# Side-chain swaps in a minibinder against an archaeal NAC protein

The site on the nascent polypeptide-associated complex (NAC) protein from Desulfurococcaceae posed a mixed chemical problem. Its strands presented backbone groups and polar side chains that need hydrogen-bond partners, close to nonpolar residues that are best shielded from water. A binder had to accommodate both kinds of surface at once.

Target sequence: MIPGLSPRDLKKMLKRMGINVVEIDNVEKVIIVTRDKEITIIEPQVMLFDAGKQKIYQIVAEEVEEEKRALGEEKEEIEISEEDVLFVAEQAGVSPDEAREALIKAKGDLAEAILLLKEEKKN

Starting minibinder, 77 residues: SKSIPERLKEFIDKAAESEEVAERVIEGQKKFAESHGLDHIDIIVLENPNLSPEERRRLLKIRMYLFLYLVASIENQ

Predicted complex (target, then binder):
């Protein structure tokens, strides 16, 4: 600690430099998503140092959770029903297995899955 | 005579003139904060990632002040 220097003094110095210090209240969590993991920071203290064109978010917490992700499993919570598979298969003229794979690629979007399959049949 | 805040500003302004010096100051401040039990994540958001030398210097100053503010805030609790 530097004697004689308080958070109030530092805040004043920063404001004279055009930098606003803003405490972001009531943050429930911060989520950082990378290719191979998801980091969840629970009930963090978040401070913003706002200099206009440059912003720094400082995140301080005791509870940080990491969850591993397999590449390509984004939005694994998308449920694909057998009815959707059969519908896509019928509309695109493909097998149910092919329709299922297309639905997975399209993240459950029926129209996109059919379009993907029609592109594949032309090749 | 110059106050502590004024002397600190002069030090930070001078340190920011050299990227190498500023990075060493920041690393020292980081170690000081860690010795006082701080664990943190900083996310730096830039409107333009291609910073001018003056913009880079300003960012270095903000980073140096950031650690001092954090440490002072914790010790004042």
């Amino acid at each position: 600690m530097i004697p004689g220097l308080s958070p109030r003094d530092l805040k004043k110095m920063l404001k004279r430099m055009g930098i606003n210090v803003v405490e972001i209240d009531n943050v429930e969590k911060v989520i950082i998503v990378t290719r191979d993991k998801e980091i969840t920071i629970i009930e963090p203290q978040v401070m913003l140092f706002d200099a206009g064109k440059q912003k720094i978010y400082q995140i301080v917490a005791e509870e940080v959770e990491e969850e591993k992700r397999a590449l390509g499993e984004e939005k694994e919570e998308i449920e694909i029903s057998e009815e959707d598979v059969l519908f896509v298969a019928e509309q695109a003229g493909v097998s149910p297995d092919e329709a299922r794979e297309a639905l997975i690629k399209a993240k459950g979007d029926l129209a996109e899955a059919i379009l993907l399959l029609k592109e594949e049949k032309k090749n | 005579s110059k106050s502590i805040p004024e002397r600190l500003k002069e030090f930070i302004d001078k340190a920011a003139e050299s990227e190498e010096v500023a990075e060493r100051v920041i690393e020292g401040q980081k170690k000081f904060a860690e010795s006082h039990g701080l664990d943190h994540i900083d996310i730096i958001v830039l409107e333009n990632p291609n910073l001018s030398p003056e913009e880079r210097r300003r960012l270095l100053k903000i980073r140096m002040y950031l650690f001092l503010y954090l440490v002072a805030s914790i010790e004042n609790q």

All structures and outcomes here came from a structural model and remain plausible but untested predictions. Each variant was compared with its parent, the best design up to that point.

## 1. L66W

Swapping binder L66 for tryptophan was predicted to leave binding about where it started. The model could not place the binder on the target reliably with either residue at this helix 3 position, so there were no contacts to compare. The starting design remained the parent.

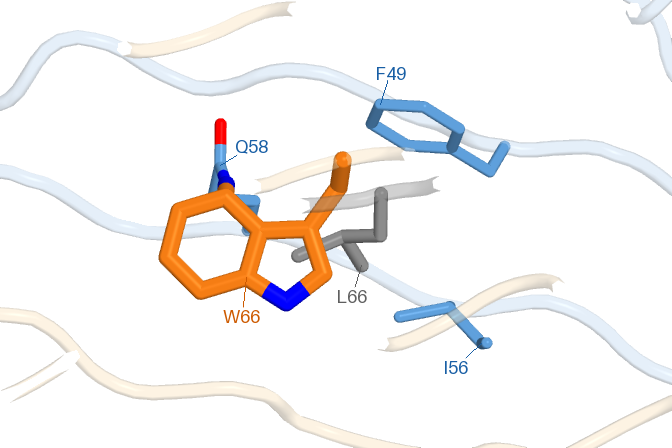
L66W beside target F49, I56 and Q58, with the old side chain in gray, the new one in orange and target residues in blue. These views use one predicted model apiece and draw its polar contacts as dashes; some don't hold up in repeat predictions, and the text doesn't count them.

## 2. L66A

L66A gave what was probably a far better binder. The complex now had a well-defined arrangement, in which binder A66 rested against target F49 and its backbone hydrogen-bonded to target Q58.

Alanine offers only a methyl group and favors helices. A reasonable inference is that leucine and tryptophan had held helix 3 away from the target's strands, whereas alanine let it approach closely. This variant became the parent.

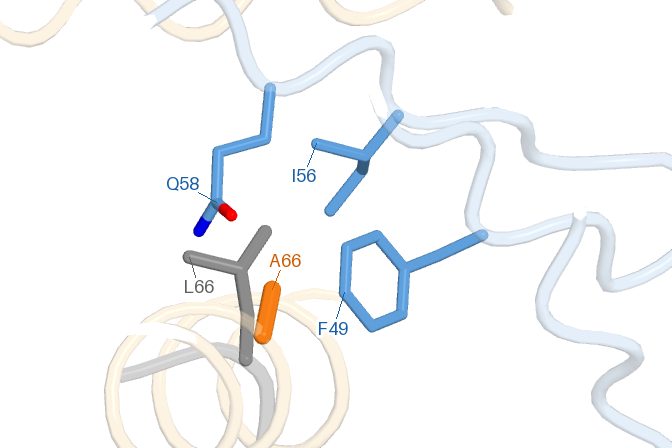
L66A with target F49, I56 and Q58.

## 3. H40V

H40V pushed predicted binding sharply upward. In the binder's strand 1, H40 had lain against target V60, and valine kept that contact while adding target Q58. Nearby, binder G37 gained a main-chain hydrogen bond with target E63, which binder D39 also came to touch. Contacts between binder I41 and target I41, and between binder Y65 and target M13, were lost.

Valine is nonpolar and branched at its β carbon, so it may have suited both the strand conformation and the neighboring target valine better than polar histidine did. The swap was carried forward.

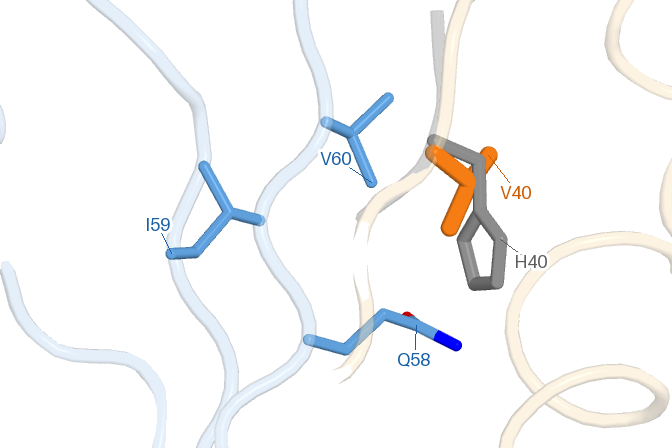
H40V with target Q58, I59 and V60, the old binder superimposed on the new pose.

## 4. R7A and A66M

For R7A and A66M together, the predicted direction of binding was downward. Binder position 7, in helix 1, had no consistent target partner before or after. Binder M66 retained alanine's interactions and also pressed against target I56 and Q58. Elsewhere, binder I44 and Y65 gained contacts, while binder D39, E55 and R63 lost theirs with target E63, Q54 and I56, respectively.

The longer methionine may have crowded helix 3, but removing the arginine could also have mattered, and the effects were not separated. Neither swap was kept.

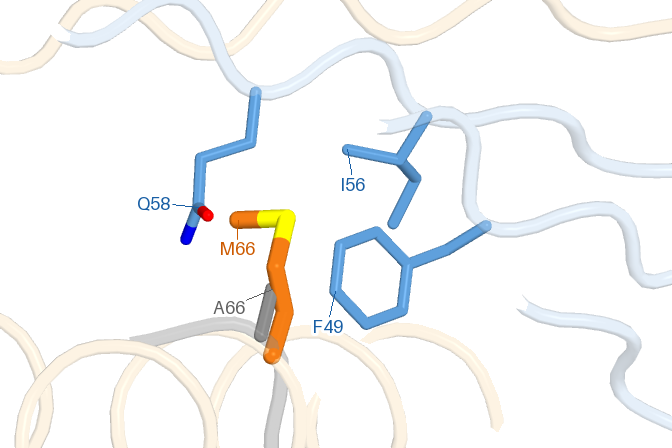
A66M with target F49, I56 and Q58.

## 5. I4P

Against the parent, I4P was computed to be about equivalent. Binder I4 had only grazed target G4, and proline leaned on target L5 instead. Proline is often tolerated in the first turn of a helix, which may explain why it carried no clear cost so early in helix 1. The parent kept I4.

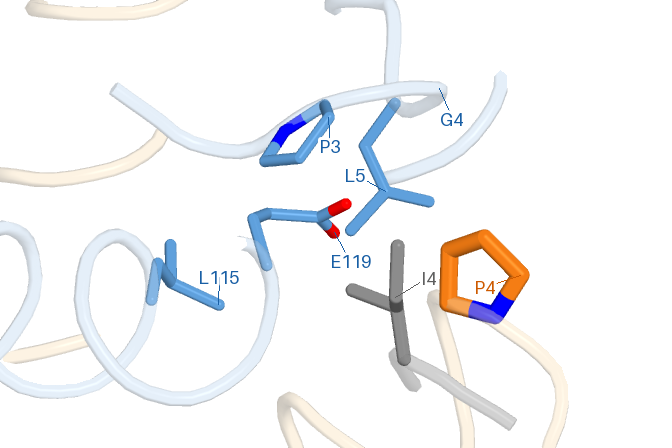
I4P with target P3, G4, L5, L115 and E119.

## 6. F67G

The F67G variant was predicted to bind more tightly than its parent. Binder position 67, in helix 3, made only glancing contact with target Q58 as either residue, so its own contacts did not explain the gain. Elsewhere, binder Y65 regained target M13, and binder V40 lost target Q58.

Removing the ring may have let the helix settle differently, despite glycine's usual cost to helix stability. F67G joined the parent.

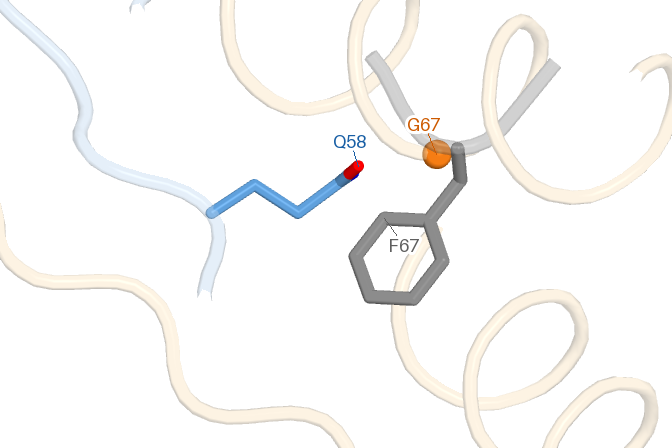
F67G with target Q58.

## 7. I62Q

With I62Q in place, binding was expected to be essentially unchanged. Binder I62, in helix 3, had contacted target I19, Q54 and I56. Glutamine gave up I19 but formed hydrogen bonds to the backbone of target F49 and Q54. These bonds may have roughly repaid the lost nonpolar contact and the cost of taking an amide out of water. The swap was not adopted.

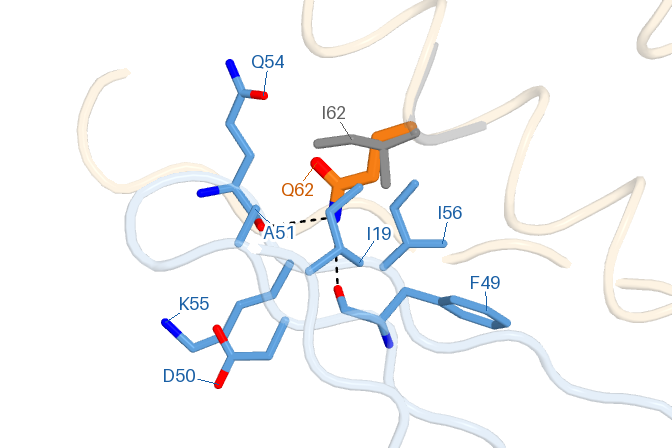
I62Q among target residues including I19, F49, Q54 and I56.

## 8. I4M

I4M was probably a neutral change. In this parent, binder I4 lay against target I2 and L5, whereas methionine held only I2. Binder L68 also lost target L10, and binder E75 lost a hydrogen bond to the backbone of target M1. The small effect suggested that these contacts near the target's N terminus contributed little. Isoleucine stayed.

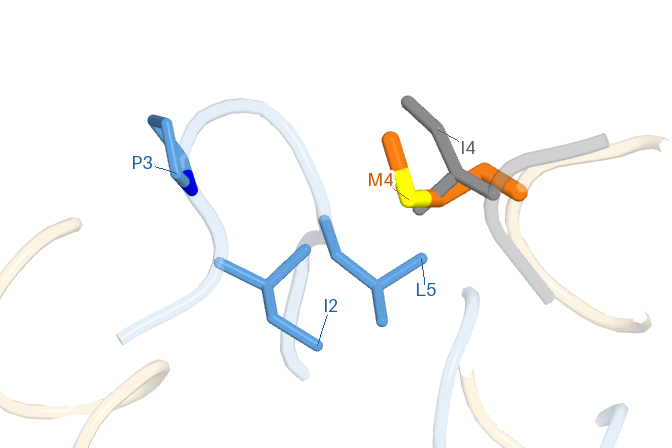
I4M with target I2, P3 and L5.

## 9. L46K

L46K moved predicted binding neither clearly up nor down. Binder L46, at the end of strand 1, had rested on target Q54, while lysine merely brushed target K53. Like charges can repel, but flexible lysines can turn toward water, which may have limited any penalty. The parent was unchanged.

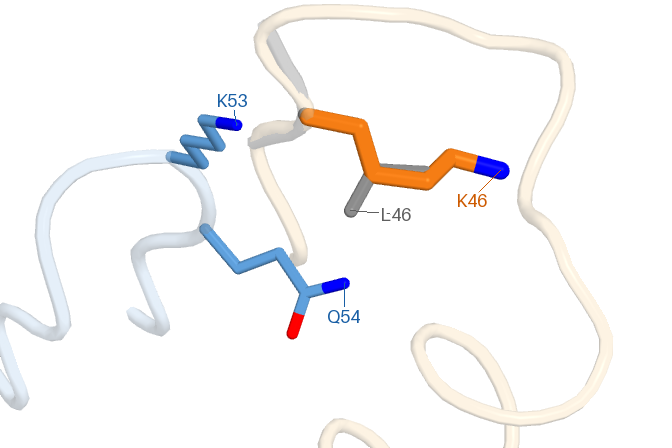
L46K with target K53 and Q54.

## 10. L46M

For L46M, the computed change in binding had no clear direction. Methionine made only light contact with target K53 and Q54, in place of leucine's firmer contact with Q54. The backbone of binder E55 also lost its hydrogen bond to target Q54. Together with the lysine variant, this suggested that little depended on leucine's packing here. The swap was set aside.

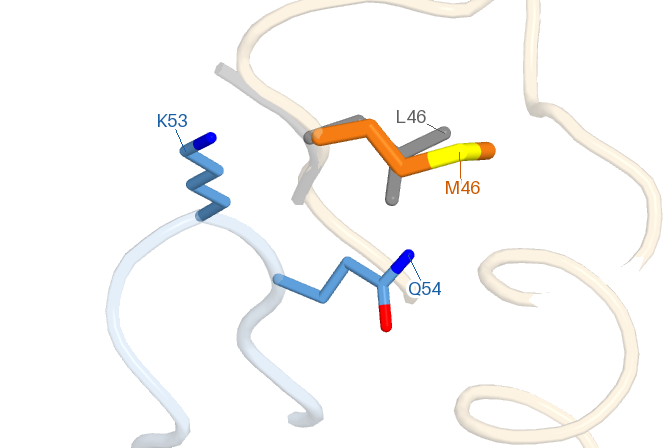
L46M with target K53 and Q54.

## 11. A66V

Compared with the parent, A66V came out about level in the model. Binder V66 kept the contact with target F49 and the backbone hydrogen bond to target Q58, and added packing against target I56 and Q58. Binder I44 reached target I56, but binder I4 and L70 lost target L5 and V60, respectively.

The position apparently had room for a compact branched side chain, though filling it brought no net benefit. Valine touched the same residues as methionine had, so contact partners alone said little about fit. A66 was retained.

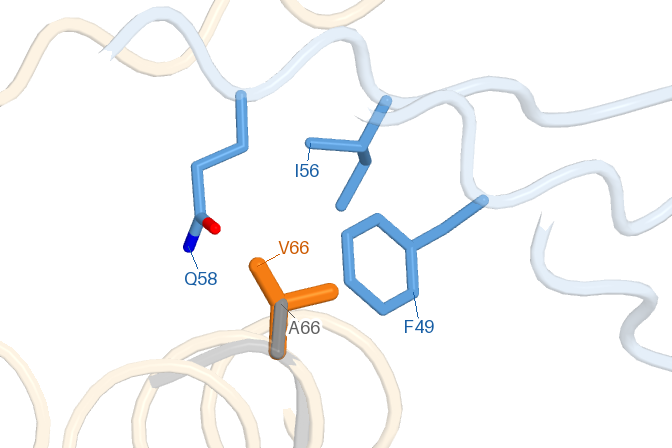
A66V with target F49, I56 and Q58, the old binder superimposed on the new pose.

## 12. I43V

The I43V variant was predicted to bind about as tightly as the parent. Shortening this side chain in binder strand 1 removed its contact with target I59 but preserved its main-chain hydrogen bond with target Y57. Both residues favor strands, and the backbone pairing may have mattered more than the extra carbon. The parent kept I43.

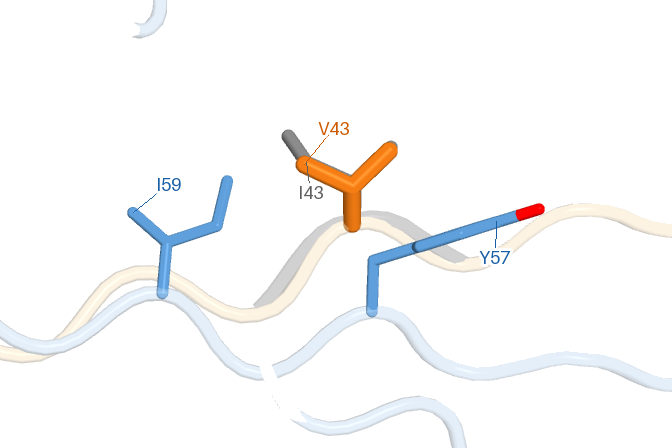
I43V with target Y57 and I59, the old binder superimposed on the new pose.

## 13. L51K and A66W

Making L51K and A66W together was predicted to compromise binding severely. In the parent, binder L51 sat in a loop and scarcely reached target Q54, while binder A66 engaged target F49 and Q58. After the swaps, the model no longer found a reliable placement for the binder.

Tryptophan was the likelier cause, given its bulk and the similarly undefined complex in variant 1. However, L51K was never tested alone and could have contributed. Both swaps were dropped.

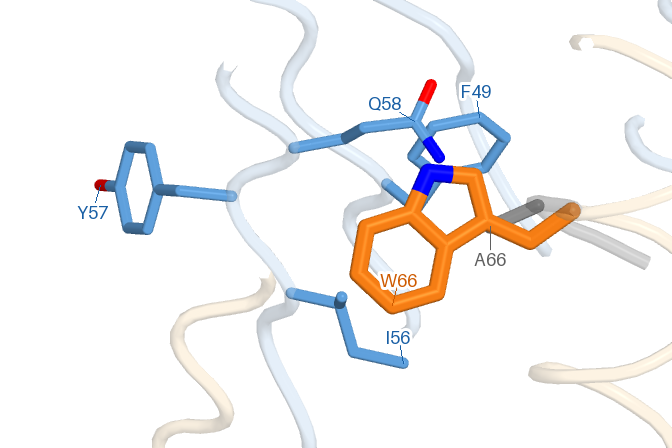
A66W with target F49, I56, Y57 and Q58.

## 14. I41W

I41W probably made the binder neither better nor worse. The main-chain hydrogen bond from binder position 41 to target I59 persisted, and the new ring spread over target I41, I59 and V64. This strand position could evidently accommodate a large aromatic group, but the contacts did not explain why the added packing brought no gain. The swap was not kept.

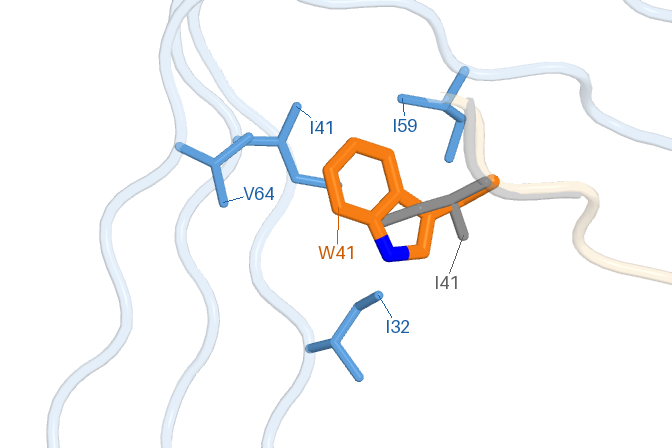
Binder I41W with target I32, I41, I59 and V64.

## 15. D39Y and I62L

Together, D39Y and I62L pushed predicted binding upward. Binder position 39, in strand 1, kept its main-chain hydrogen bond with target A61, but tyrosine lay against target E62 and V64, whereas aspartate had touched target E63. Binder L62 retained isoleucine's contacts with target I19, Q54 and I56 and added target A51. Elsewhere, binder K9 reached target M17, the backbone of binder L59 hydrogen-bonded to target Q54, and binder L38 lost target E62.

Tyrosine removed a negative charge beside the target's glutamates, and leucine's different branching may have fitted its surroundings better. Either or both could account for the gain. The pair was carried forward.

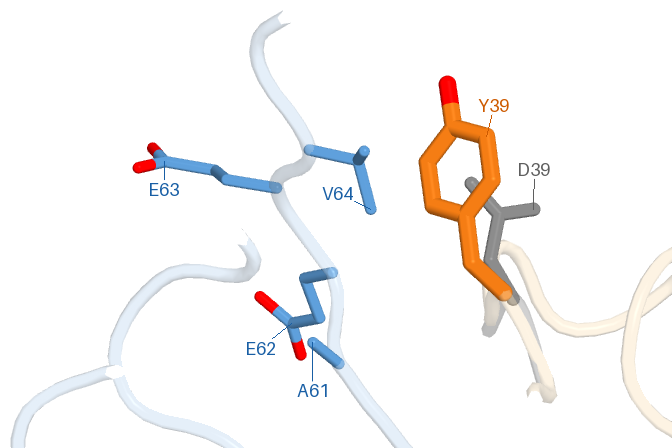
D39Y with target A61, E62, E63 and V64.

## 16. E75L

Relative to the new parent, E75L was computed to be about equivalent. Binder E75, late in helix 3, had only skimmed target M1 and I2, and leucine skimmed M1 alone. With so little surface to cover, a nonpolar side chain presumably had little to gain. E75 stayed.

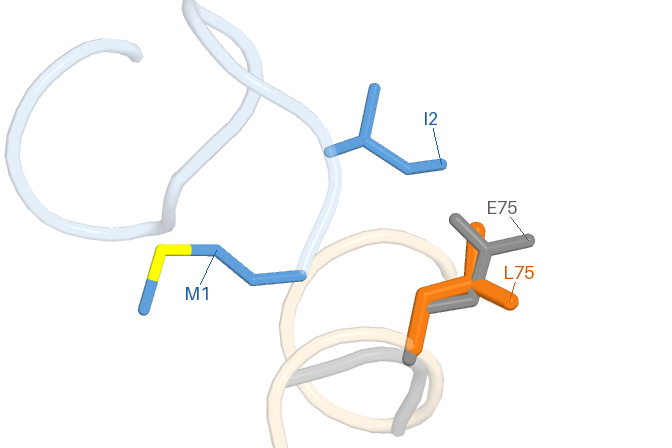
E75L with target M1 and I2.

## The best design and what the target favored

The best design was variant 15, which carried D39Y, H40V, I62L, L66A and F67G. It was predicted to be a far better binder than the start, with a confidently modelled interface.

Its sequence: SKSIPERLKEFIDKAAESEEVAERVIEGQKKFAESHGLYVIDIIVLENPNLSPEERRRLLKLRMYAGLYLVASIENQ

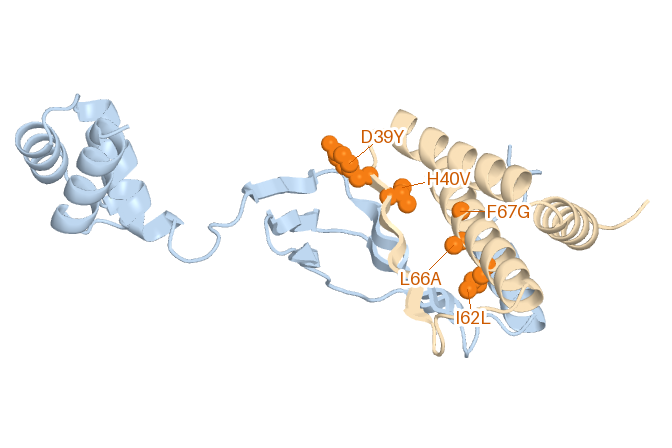
The whole final complex, with the target in pale blue, the binder in pale orange and the side chains that differ from the start as orange spheres.

The predictions favored a binder that paired a strand with the target's sheet and laid a helix across it. Binder Y39, I41, I43, V45 and E47 made main-chain hydrogen bonds with target A61, I59, Y57, K55 and K53, respectively. Along that strand, valine was strongly preferred to histidine at binder position 40, while positions 41, 43 and 46 tolerated the alternatives tried.

In binder helix 3, L62, A66, Y69 and L70 covered a largely nonpolar surface that included target I19, M47, F49, I56 and V60. Binder Y65 and L68, helped by helix 1, covered target L10, M13, L14 and M17. Leucine at binder position 62 and an uncharged aromatic at position 39 were favored as a pair, and glycine was preferred to phenylalanine at position 67.

Above all, the predictions favored a small side chain at binder position 66, either alanine or valine, facing target F49. They argued against leucine, methionine or tryptophan there, although methionine was tested only alongside another swap. Single swaps at the margins, at binder positions 4 and 75, offered no clear predicted benefit.